The target is a YbaB/EbfC DNA-binding family protein from Streptosporangiaceae, possibly a single domain of it: MSVSTDDSDQLRSLSSWLEPEPELRGRVGAVERDPAPGTLGPVTEALQIALGSGGAVAALSGVVVAWLGSRPGDVTVKLVRGEDQIEVSAGRVRSLDAGKLVDLTAEIAKVLEDPDDR

The starting design is a minibinder of 91 residues: MKLKEKVGPYEIEMEFNDDDDDDDGDVDVEVELESEDGEIDEDIENMVKSFEEGLKSKEFQKLLKKFSKKDRRIFLRANFRTFIRFLKNRQ

In silico complex, binder last:
Amino acid sequence: MSVSTDDSDQLRSLSSWLEPEPELRGRVGAVERDPAPGTLGPVTEALQIALGSGGAVAALSGVVVAWLGSRPGDVTVKLVRGEDQIEVSAGRVRSLDAGKLVDLTAEIAKVLEDPDDR
Amino acid sequence: MKLKEKVGPYEIEMEFNDDDDDDDGDVDVEVELESEDGEIDEDIENMVKSFEEGLKSKEFQKLLKKFSKKDRRIFLRANFRTFIRFLKNRQ
């Protein structure tokens, strides 16, 4: 699966939060993305993450929410696994109460779960 | 299983039971808040209660049942760590 942001410098920060997690350790790689023809924006890099188990899904979901909550600006993260994707902004995370943070973490985990195309 | 973390003058403990036969039951989760000096900020108390309610919610429990027993423990731990970081960021 891949993780991208609208601010490529933030991907290095996110990676530094993911690498210490036991379930994600050694499973995170940086991906360079070719710029789209005619675009004026910076090249957006992504993180490629190997989700070998539900433990990796669980850890990733939690870290992304925590990381977004710690962002001072308004960064948006896009998580893609196969045909499924979700976008989450730091502004959304900072506006949620603790119970709704749990709901968001579960929503992300649900998107990242690999249904057998059912 | 018990998880415990300190945030400032507070200790937050989450306890959940998935050691037994929980094939068709919800994971029983409790979250407790203690203070070193016995004074508890109402905002912190409300956040802890909201967290516990989130973990007990129907949608969260439905997702937990999709995980193996080992992965449920990992998911609960990840949510606890996220909540602790959330509290620390609001300090």
């Amino acid at each position: 699966m891949s993780v991208s942001t609208d601010d490529s410098d933030q991907l290095r920060s996110l990676s530094s939060w993911l690498e210490p997690e036991p379930e994600l350790r050694g499973r995170v790689g940086a991906v360079e993305r070719d710029p789209a023809p005619g675009t004026l924006g910076p090249v957006t890099e992504a993180l490629q993450i190997a989700l070998g188990s539900g433990g990796a899904v669980a850890a990733l979901s939690g870290v992304v929410v925590a990381w977004l909550g710690s962002r001072p600006g308004d960064v948006t993260v896009k998580l893609v696994r196969g045909e499924d994707q979700i976008e989450v902004s730091a502004g959304r995370v900072r506006s949620l109460d603790a119970g709704k943070l749990v709901d968001l973490t579960a929503e992300i985990a649900k998107v990242l779960e690999d249904p057998d195309d059912r | 299983m018990k998880l415990k973390e300190k945030v400032g003058p507070y200790e937050i403990e989450m306890e959940f039971n998935d050691d037994d036969d929980d094939d068709d039951g919800d994971v029983d989760v409790e979250v407790e808040l203690e203070s070193e000096d016995g004074e508890i900020d109402e905002d912190i108390e409300n956040m802890v209660k909201s967290f516990e309610e989130g973990l007990k919610s129907k949608e969260f429990q439905k997702l937990l049942k999709k995980f193996s027993k080992k992965d449920r423990r990992i998911f609960l731990r990840a949510n606890f760590r996220t909540f602790i970081r959330f509290l620390k960021n609001r300090q």

The site is mostly helical. One target stretch, from Gly54 to Ala66, is rich in glycine and alanine, and another presents Ala98, Leu101, Val102, Thr105, Ala106 and Ala109. The target's Trp17, Glu21, Glu23 and Lys110 lie around them. The binder meets this surface with its three helices. All structures and outcomes described here are computed predictions, unverified by experiment.

Each variant is compared with the reference, the best design up to that point. Residues belong to the binder unless assigned to the target.

The first mutation is Phe67→Tyr, at a loop position that rests against target Gly54. I'd call it neutral for predicted binding. Tyrosine keeps that contact and adds a hydrogen bond to target Glu113, but an exposed hydrogen bond may gain little over those both groups already make with water. The reference keeps Phe67.

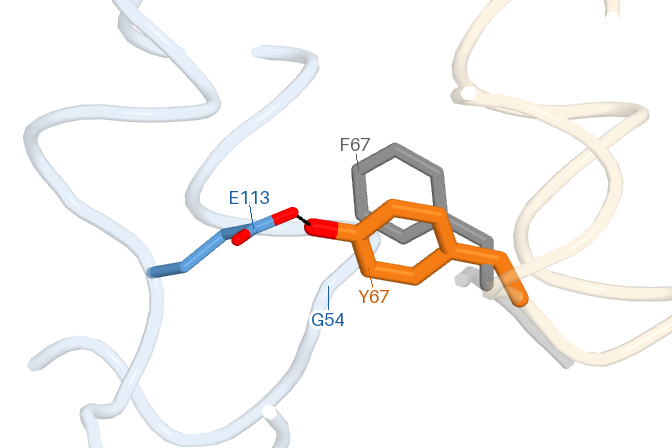
Phe67→Tyr beside target Gly54 and Glu113, with the old side chain gray, the new one orange and target residues blue. Dashes in these pictures mark polar contacts in a single prediction; the text goes by what most predictions agree on, which may be fewer bonds.

Thr82→Ile alters a residue in helix 3 that hydrogen-bonds to the backbone of target Gly62 and touches target Val65 and Ala66. Following this mutation, the binder is predicted to bind more tightly. Isoleucine gives up the hydrogen bond but lies against all three residues and reaches target Leu101. The patch is largely nonpolar, so extra hydrocarbon probably serves it better than a hydroxyl. Ile82 enters the reference.

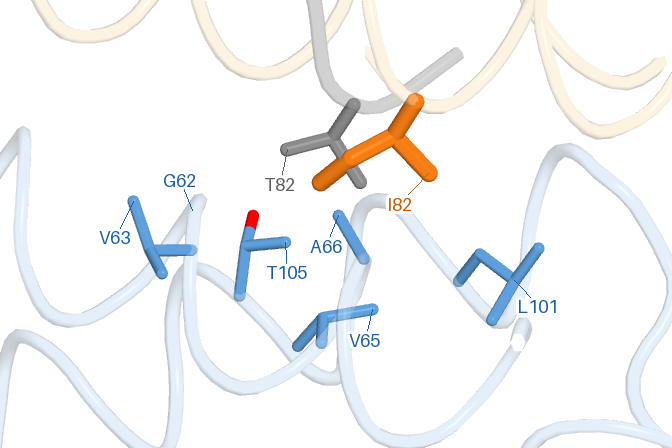
Thr82→Ile among target Gly62, Val65, Ala66 and Leu101.

The Glu59→Ile variant changes a helix 2 residue with no persistent target contact. In the model, it is much the weaker binder and is set aside. Isoleucine only grazes target Ala106, and the salt bridge from Lys66 to target Glu113 disappears, though it is unclear whether that accounts for so large a drop.

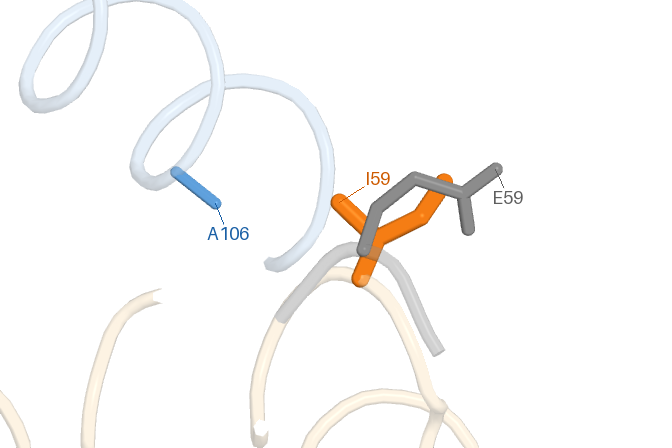
Glu59→Ile near target Ala106.

The binder's own Gly54, in helix 1, lightly brushes target Gly99, Val102 and Asp103. Gly54→Asp yields a far looser predicted binder, for which no reliable bound arrangement emerges. Glycine allows helices to approach closely, and aspartate probably crowds that gap while bringing negative charge near target Asp103. Glycine stays.

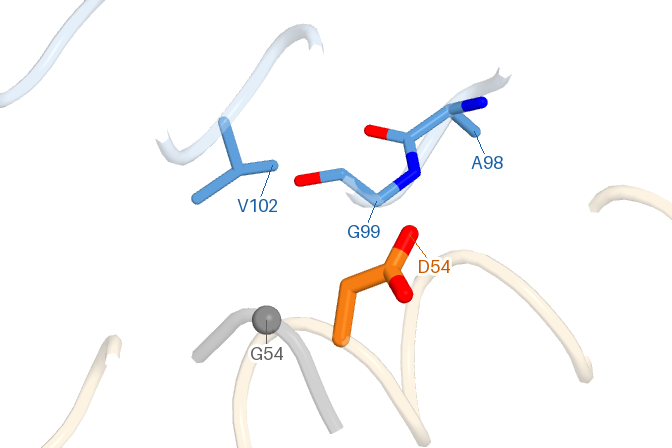
Binder Gly54→Asp near target Ala98, Gly99 and Val102.

Leu63→Trp enlarges a helix 2 side chain that sits on target Ala106 and Ala109. Following this mutation, computed binding is sharply reduced, and the model cannot place the binder with confidence. The rigid indole may be too bulky to fit between the helices. Leu63 is retained.

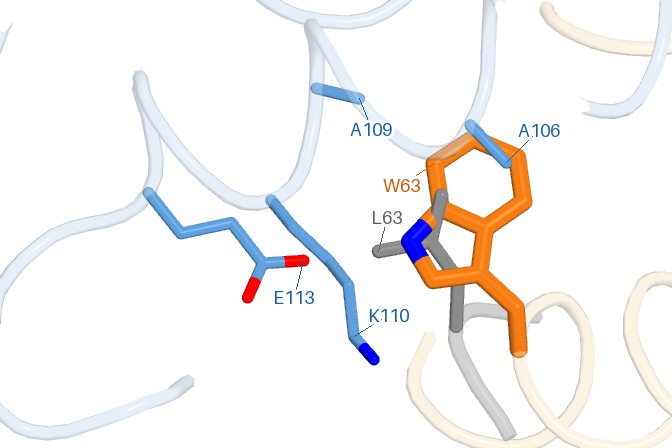
Leu63→Trp facing target Ala106, Ala109, Lys110 and Glu113.

Asn89→Gln lengthens a residue near the end of helix 3 that just grazes target Gly69. I'd call it a winner for predicted binding. The amide now forms a hydrogen bond to the backbone of that glycine, apparently because one more methylene gives it the reach. Gln89 joins Ile82 in the reference.

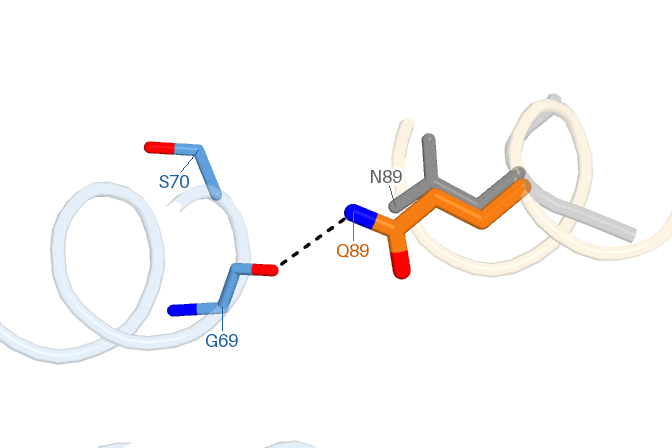
Asn89→Gln beside target Gly69 and Ser70.

Glu59→Ile is tried on this updated reference, where the glutamate still has no stable target contact. With it, the binder is expected to bind far less tightly, and the mutation is discarded. Isoleucine again skims target Ala106, and Ile82 loses touch with target Leu101. These small shifts do not clearly explain the result.

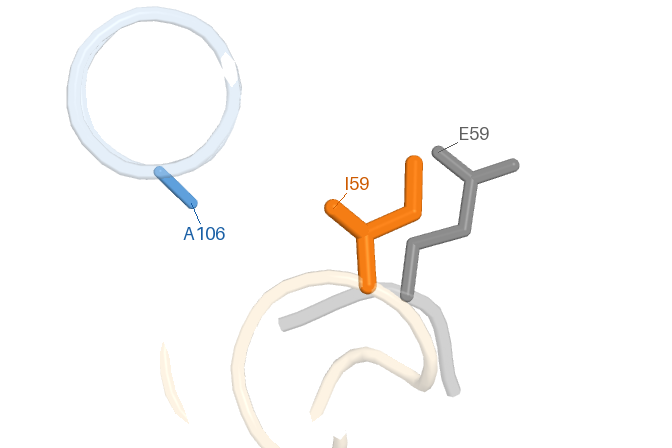
Glu59→Ile with target Ala106.

The next variant is Glu39→Leu + Ile74→Leu + Asn79→Gln. Glu39 lies in a loop without lasting target contact, Ile74 touches target Glu23, Ala58 and Ala59, and Asn79 hydrogen-bonds to target Thr105. It is predicted to be a much weaker binder, with no dependable bound position, and is dropped. Reshaping two contacts on helix 3 may spoil the fit, but the three effects cannot be separated.

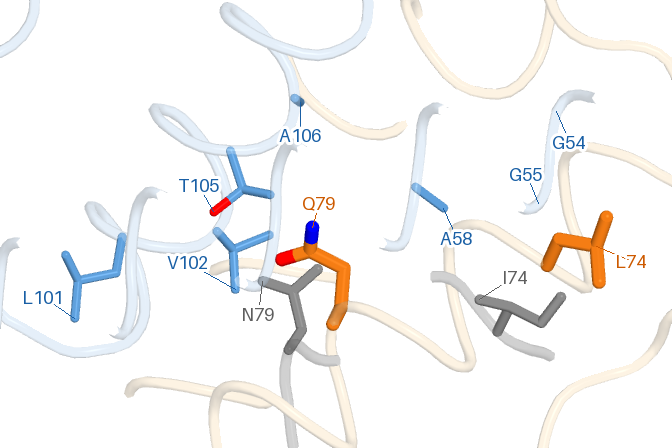
Ile74→Leu and Asn79→Gln near target Gly55, Ala58, Val102 and Thr105.

Lys66→Ser + Arg85→Lys + Phe86→Leu replaces the salt bridge partner of target Glu113, an arginine lying on target Trp17, and a ring covering target Asp97, Ala98 and Leu101. The combination yields a much looser binder in the model and is not kept. Ser66 hydrogen-bonds to target Glu113, and Lys85 touches target Trp17 and Ala66, while Leu86 holds only target Ala98. Both the lost charge pair and the reduced nonpolar cover could contribute.

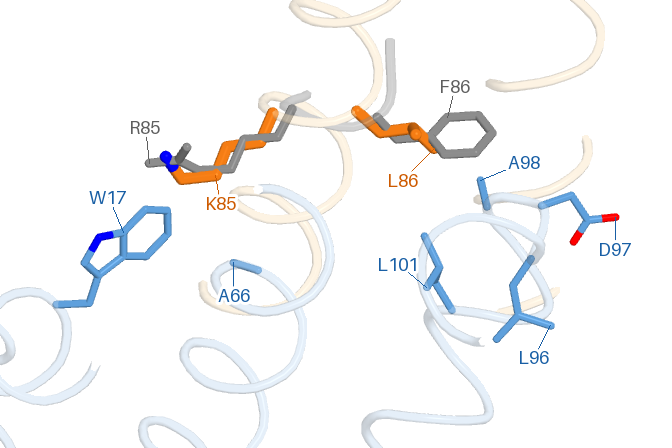
Arg85→Lys and Phe86→Leu near target Trp17, Ala66, Asp97, Ala98 and Leu101.

Phe67→Tyr returns, now that the phenylalanine contacts target Gly54, Val57 and Ala58. Predicted binding is essentially unaltered, and the reference stands. Tyrosine gains the hydrogen bond to target Glu113 but leaves target Val57 and Ala58, in what looks like an even trade.

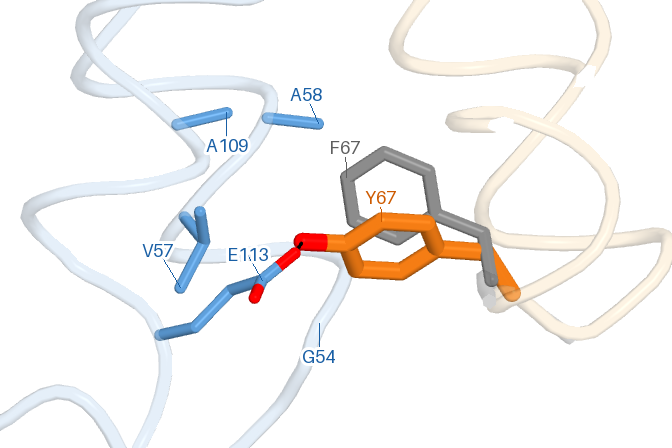
Phe67→Tyr among target Gly54, Val57, Ala58 and Glu113.

In Asp21→Val + Leu63→Gln + Phe67→Tyr, the aspartate is a loop residue with no regular target contact, the leucine touches target Ala106, and the phenylalanine sits as before. I'd call this combination a winner in the model, and all three mutations pass into the reference. Gln63 extends across target Ala106, Ala109 and Lys110, Tyr67 rests on target Gly54 and Ala58, and Val21 stays clear of the target. Ser50 and Ser57 gain hydrogen bonds to target Asp97 and Asp103, respectively, although Lys62 comes near the like charge of target Lys110. A slim, polar-tipped glutamine plausibly suits this border between alanines and charges, but no variant tests it alone.

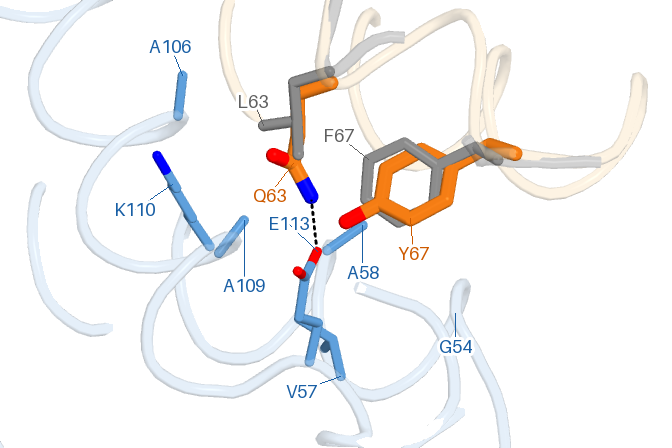
Leu63→Gln and Phe67→Tyr with target Gly54, Ala58, Ala106, Ala109 and Lys110.

Phe75→Tyr adds a hydroxyl to the helix 3 ring that spans target Ala58, Thr105 and Ala109. The binder is then predicted to bind far less tightly, so Phe75 stays. Tyrosine makes hydrogen bonds to the side chain of target Thr105 and the backbone of target Thr105 and Ala106, yet loses target Ala109. Those bonds probably fail to repay the cost of stripping water from a hydroxyl and fitting it into a snug space.

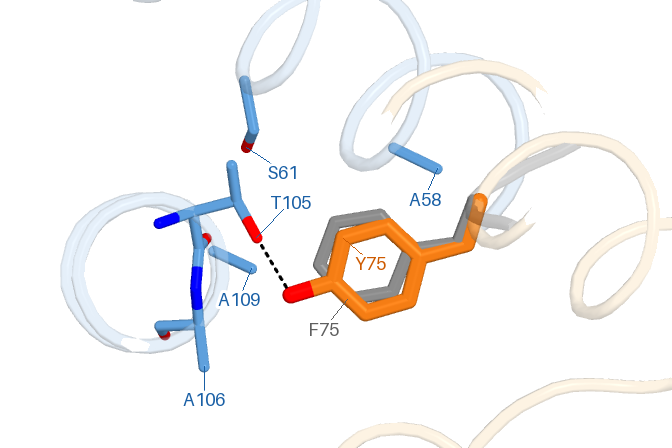
Phe75→Tyr among target Ala58, Thr105, Ala106 and Ala109.

The Phe60→Val + Asp71→Glu + Phe75→Ile variant changes that same ring, a second ring on target Val102, and an aspartate that touches target Gly54 and bonds to the backbone of target Gly55. It is by far the weaker binder as modelled, lacks a convincing docked arrangement, and is rejected. Shrinking two rings may leave cavities, and glutamate may overshoot the backbone, though no single mutation can be blamed.

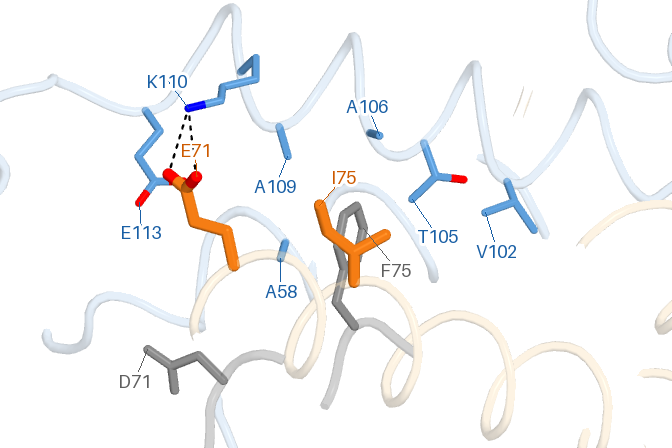
Asp71→Glu and Phe75→Ile with target Ala58, Val102, Thr105 and Ala109.

Asp28→Glu + Leu33→Val + Ala78→Ile alters loop and strand residues that make no steady target contact, along with a helix 3 alanine that brushes target Ala58 and Gly62. It yields a predicted binder equivalent to the reference and is not adopted. Ile78 settles on target Ala59 and Gly62, but Ile74 loses target Ala59 and Ile82 loses target Leu101. The added bulk seems to redistribute the packing without improving it.

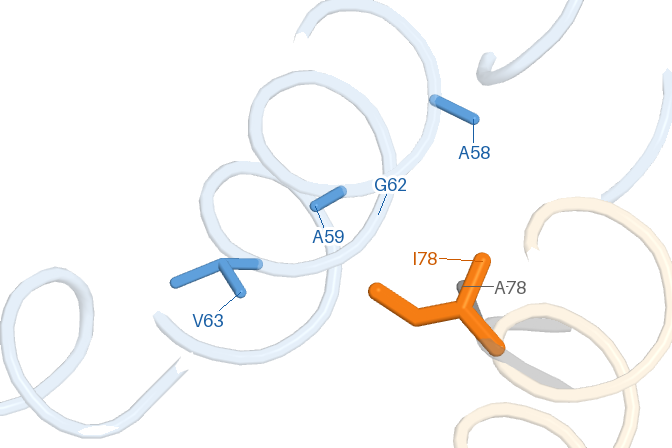
Ala78→Ile beside target Ala58, Ala59 and Gly62.

Glu59→Ile is now made in a reference whose glutamate lightly touches target Asp103 and Ala106. Computed binding is about unchanged, and Glu59 remains. Isoleucine leans on target Asp103 with no other contacts shifting. Given the earlier large losses, its effect evidently depends on the surrounding sequence, in a way the contacts leave unexplained.

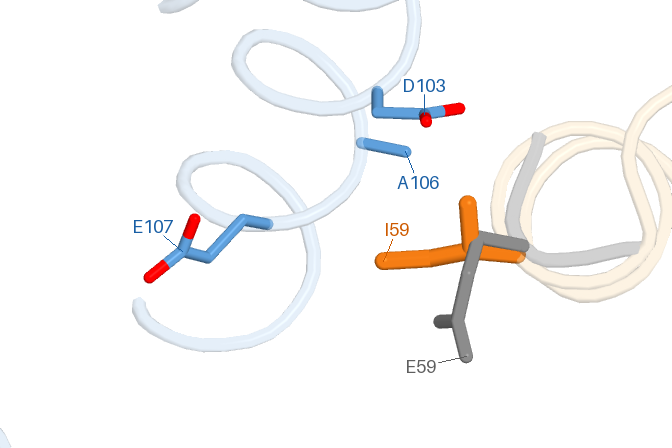
Glu59→Ile near target Asp103, Ala106 and Glu107.

Phe75→Leu + Phe86→Met + Gln89→Phe replaces the ring on target Ala58, Thr105 and Ala109, the ring on target Asp97, Ala98 and Leu101, and the amide bonded to target Gly69. I'd call it a loser for predicted binding, and it goes no further. Met86 preserves the contacts of its predecessor, but Leu75 reaches only target Ala58, and Phe89 exchanges the hydrogen bond for contact with target Ser70. The changes at 75 and 89 are thus the likelier causes.

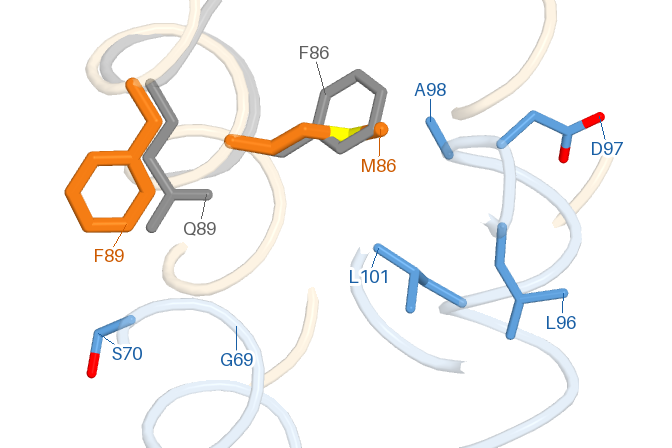
Phe86→Met and Gln89→Phe near target Gly69, Ser70, Asp97, Ala98 and Leu101.

Lys66→Ser, made alone, replaces the helix 2 residue that forms a salt bridge with target Glu113. The binder is expected to bind less tightly as a result, so lysine is kept. The short, uncharged serine scarcely reaches the glutamate, suggesting that the charge pair is useful and that its loss contributed to the earlier decline with Ser66.

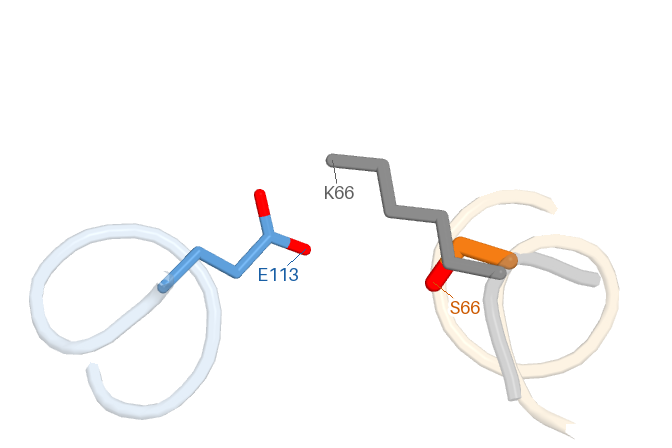
Lys66→Ser opposite target Glu113.

The Phe51→Tyr variant modifies a helix 1 ring that presses on target Val102. It is predicted to be much the weaker binder and is left behind. Tyrosine still touches the valine, so the contacts offer no explanation, though a poorly accommodated hydroxyl is one possibility.

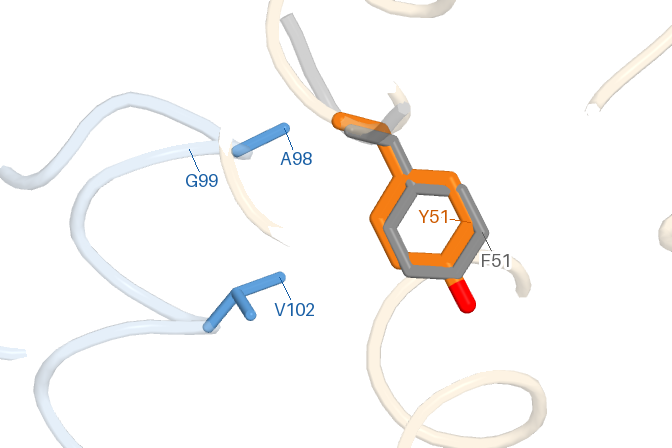
Phe51→Tyr near target Ala98, Gly99 and Val102.

Glu59→Pro replaces the glutamate that skirts target Asp103 and Ala106. It yields a binder comparable to the reference in the model and is not carried forward. Proline makes only slight contact with target Ala106. It may be tolerated because the position is near the start of helix 2, where a backbone NH is less needed.

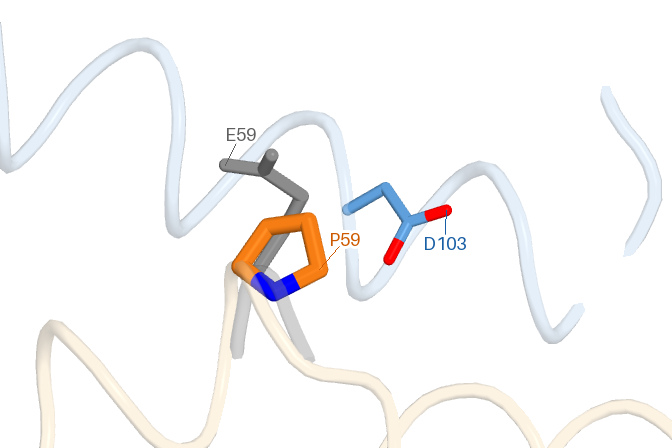
Glu59→Pro near target Asp103.

The best design carries Asp21→Val + Leu63→Gln + Phe67→Tyr + Thr82→Ile + Asn89→Gln. It is predicted to bind far better than the starting design, with a confidently modelled interface: MKLKEKVGPYEIEMEFNDDDVDDDGDVDVEVELESEDGEIDEDIENMVKSFEEGLKSKEFQKQLKKYSKKDRRIFLRANFRIFIRFLKQRQ

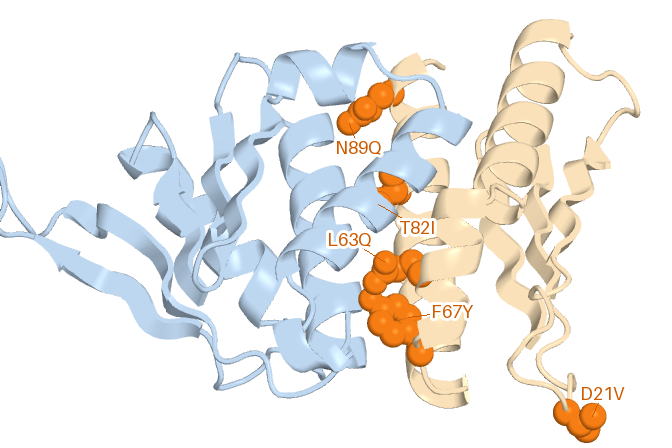
The final complex, with the target pale blue, the binder pale orange and side chains that differ from the start as orange spheres.

For this target, the predictions favor closely fitted nonpolar side chains at the center of the interface. Phe51, Leu55 and Phe60 gather on target Val102, Phe75 bridges the two target helices, Ile82 covers the patch from target Gly62 to Ala66 and reaches target Leu101, and Phe83 and Phe86 cover target Ala98. Binder position 54 is best left as glycine.

At the rim, they favor polar side chains of the right reach: Gln89 to the backbone of target Gly69, and Lys66 to target Glu113. The best design also pairs Asp71 with the backbone of target Gly55, Asn79 with target Thr105 and Arg81 with target Glu21, and carries the slender Gln63, though these were not tested singly. Position 67 accepts either phenylalanine or tyrosine.

The predictions argue against hydroxyls on the rings at 51 and 75, tryptophan at 63, aspartate at 54 and serine at 66. Smaller side chains at 75 appear only in combinations predicted to be weaker, and substitutions at 59 bring no gain. Across the series, an added hydrogen bond is favored only where it leaves the nonpolar packing intact, and even then it may add nothing.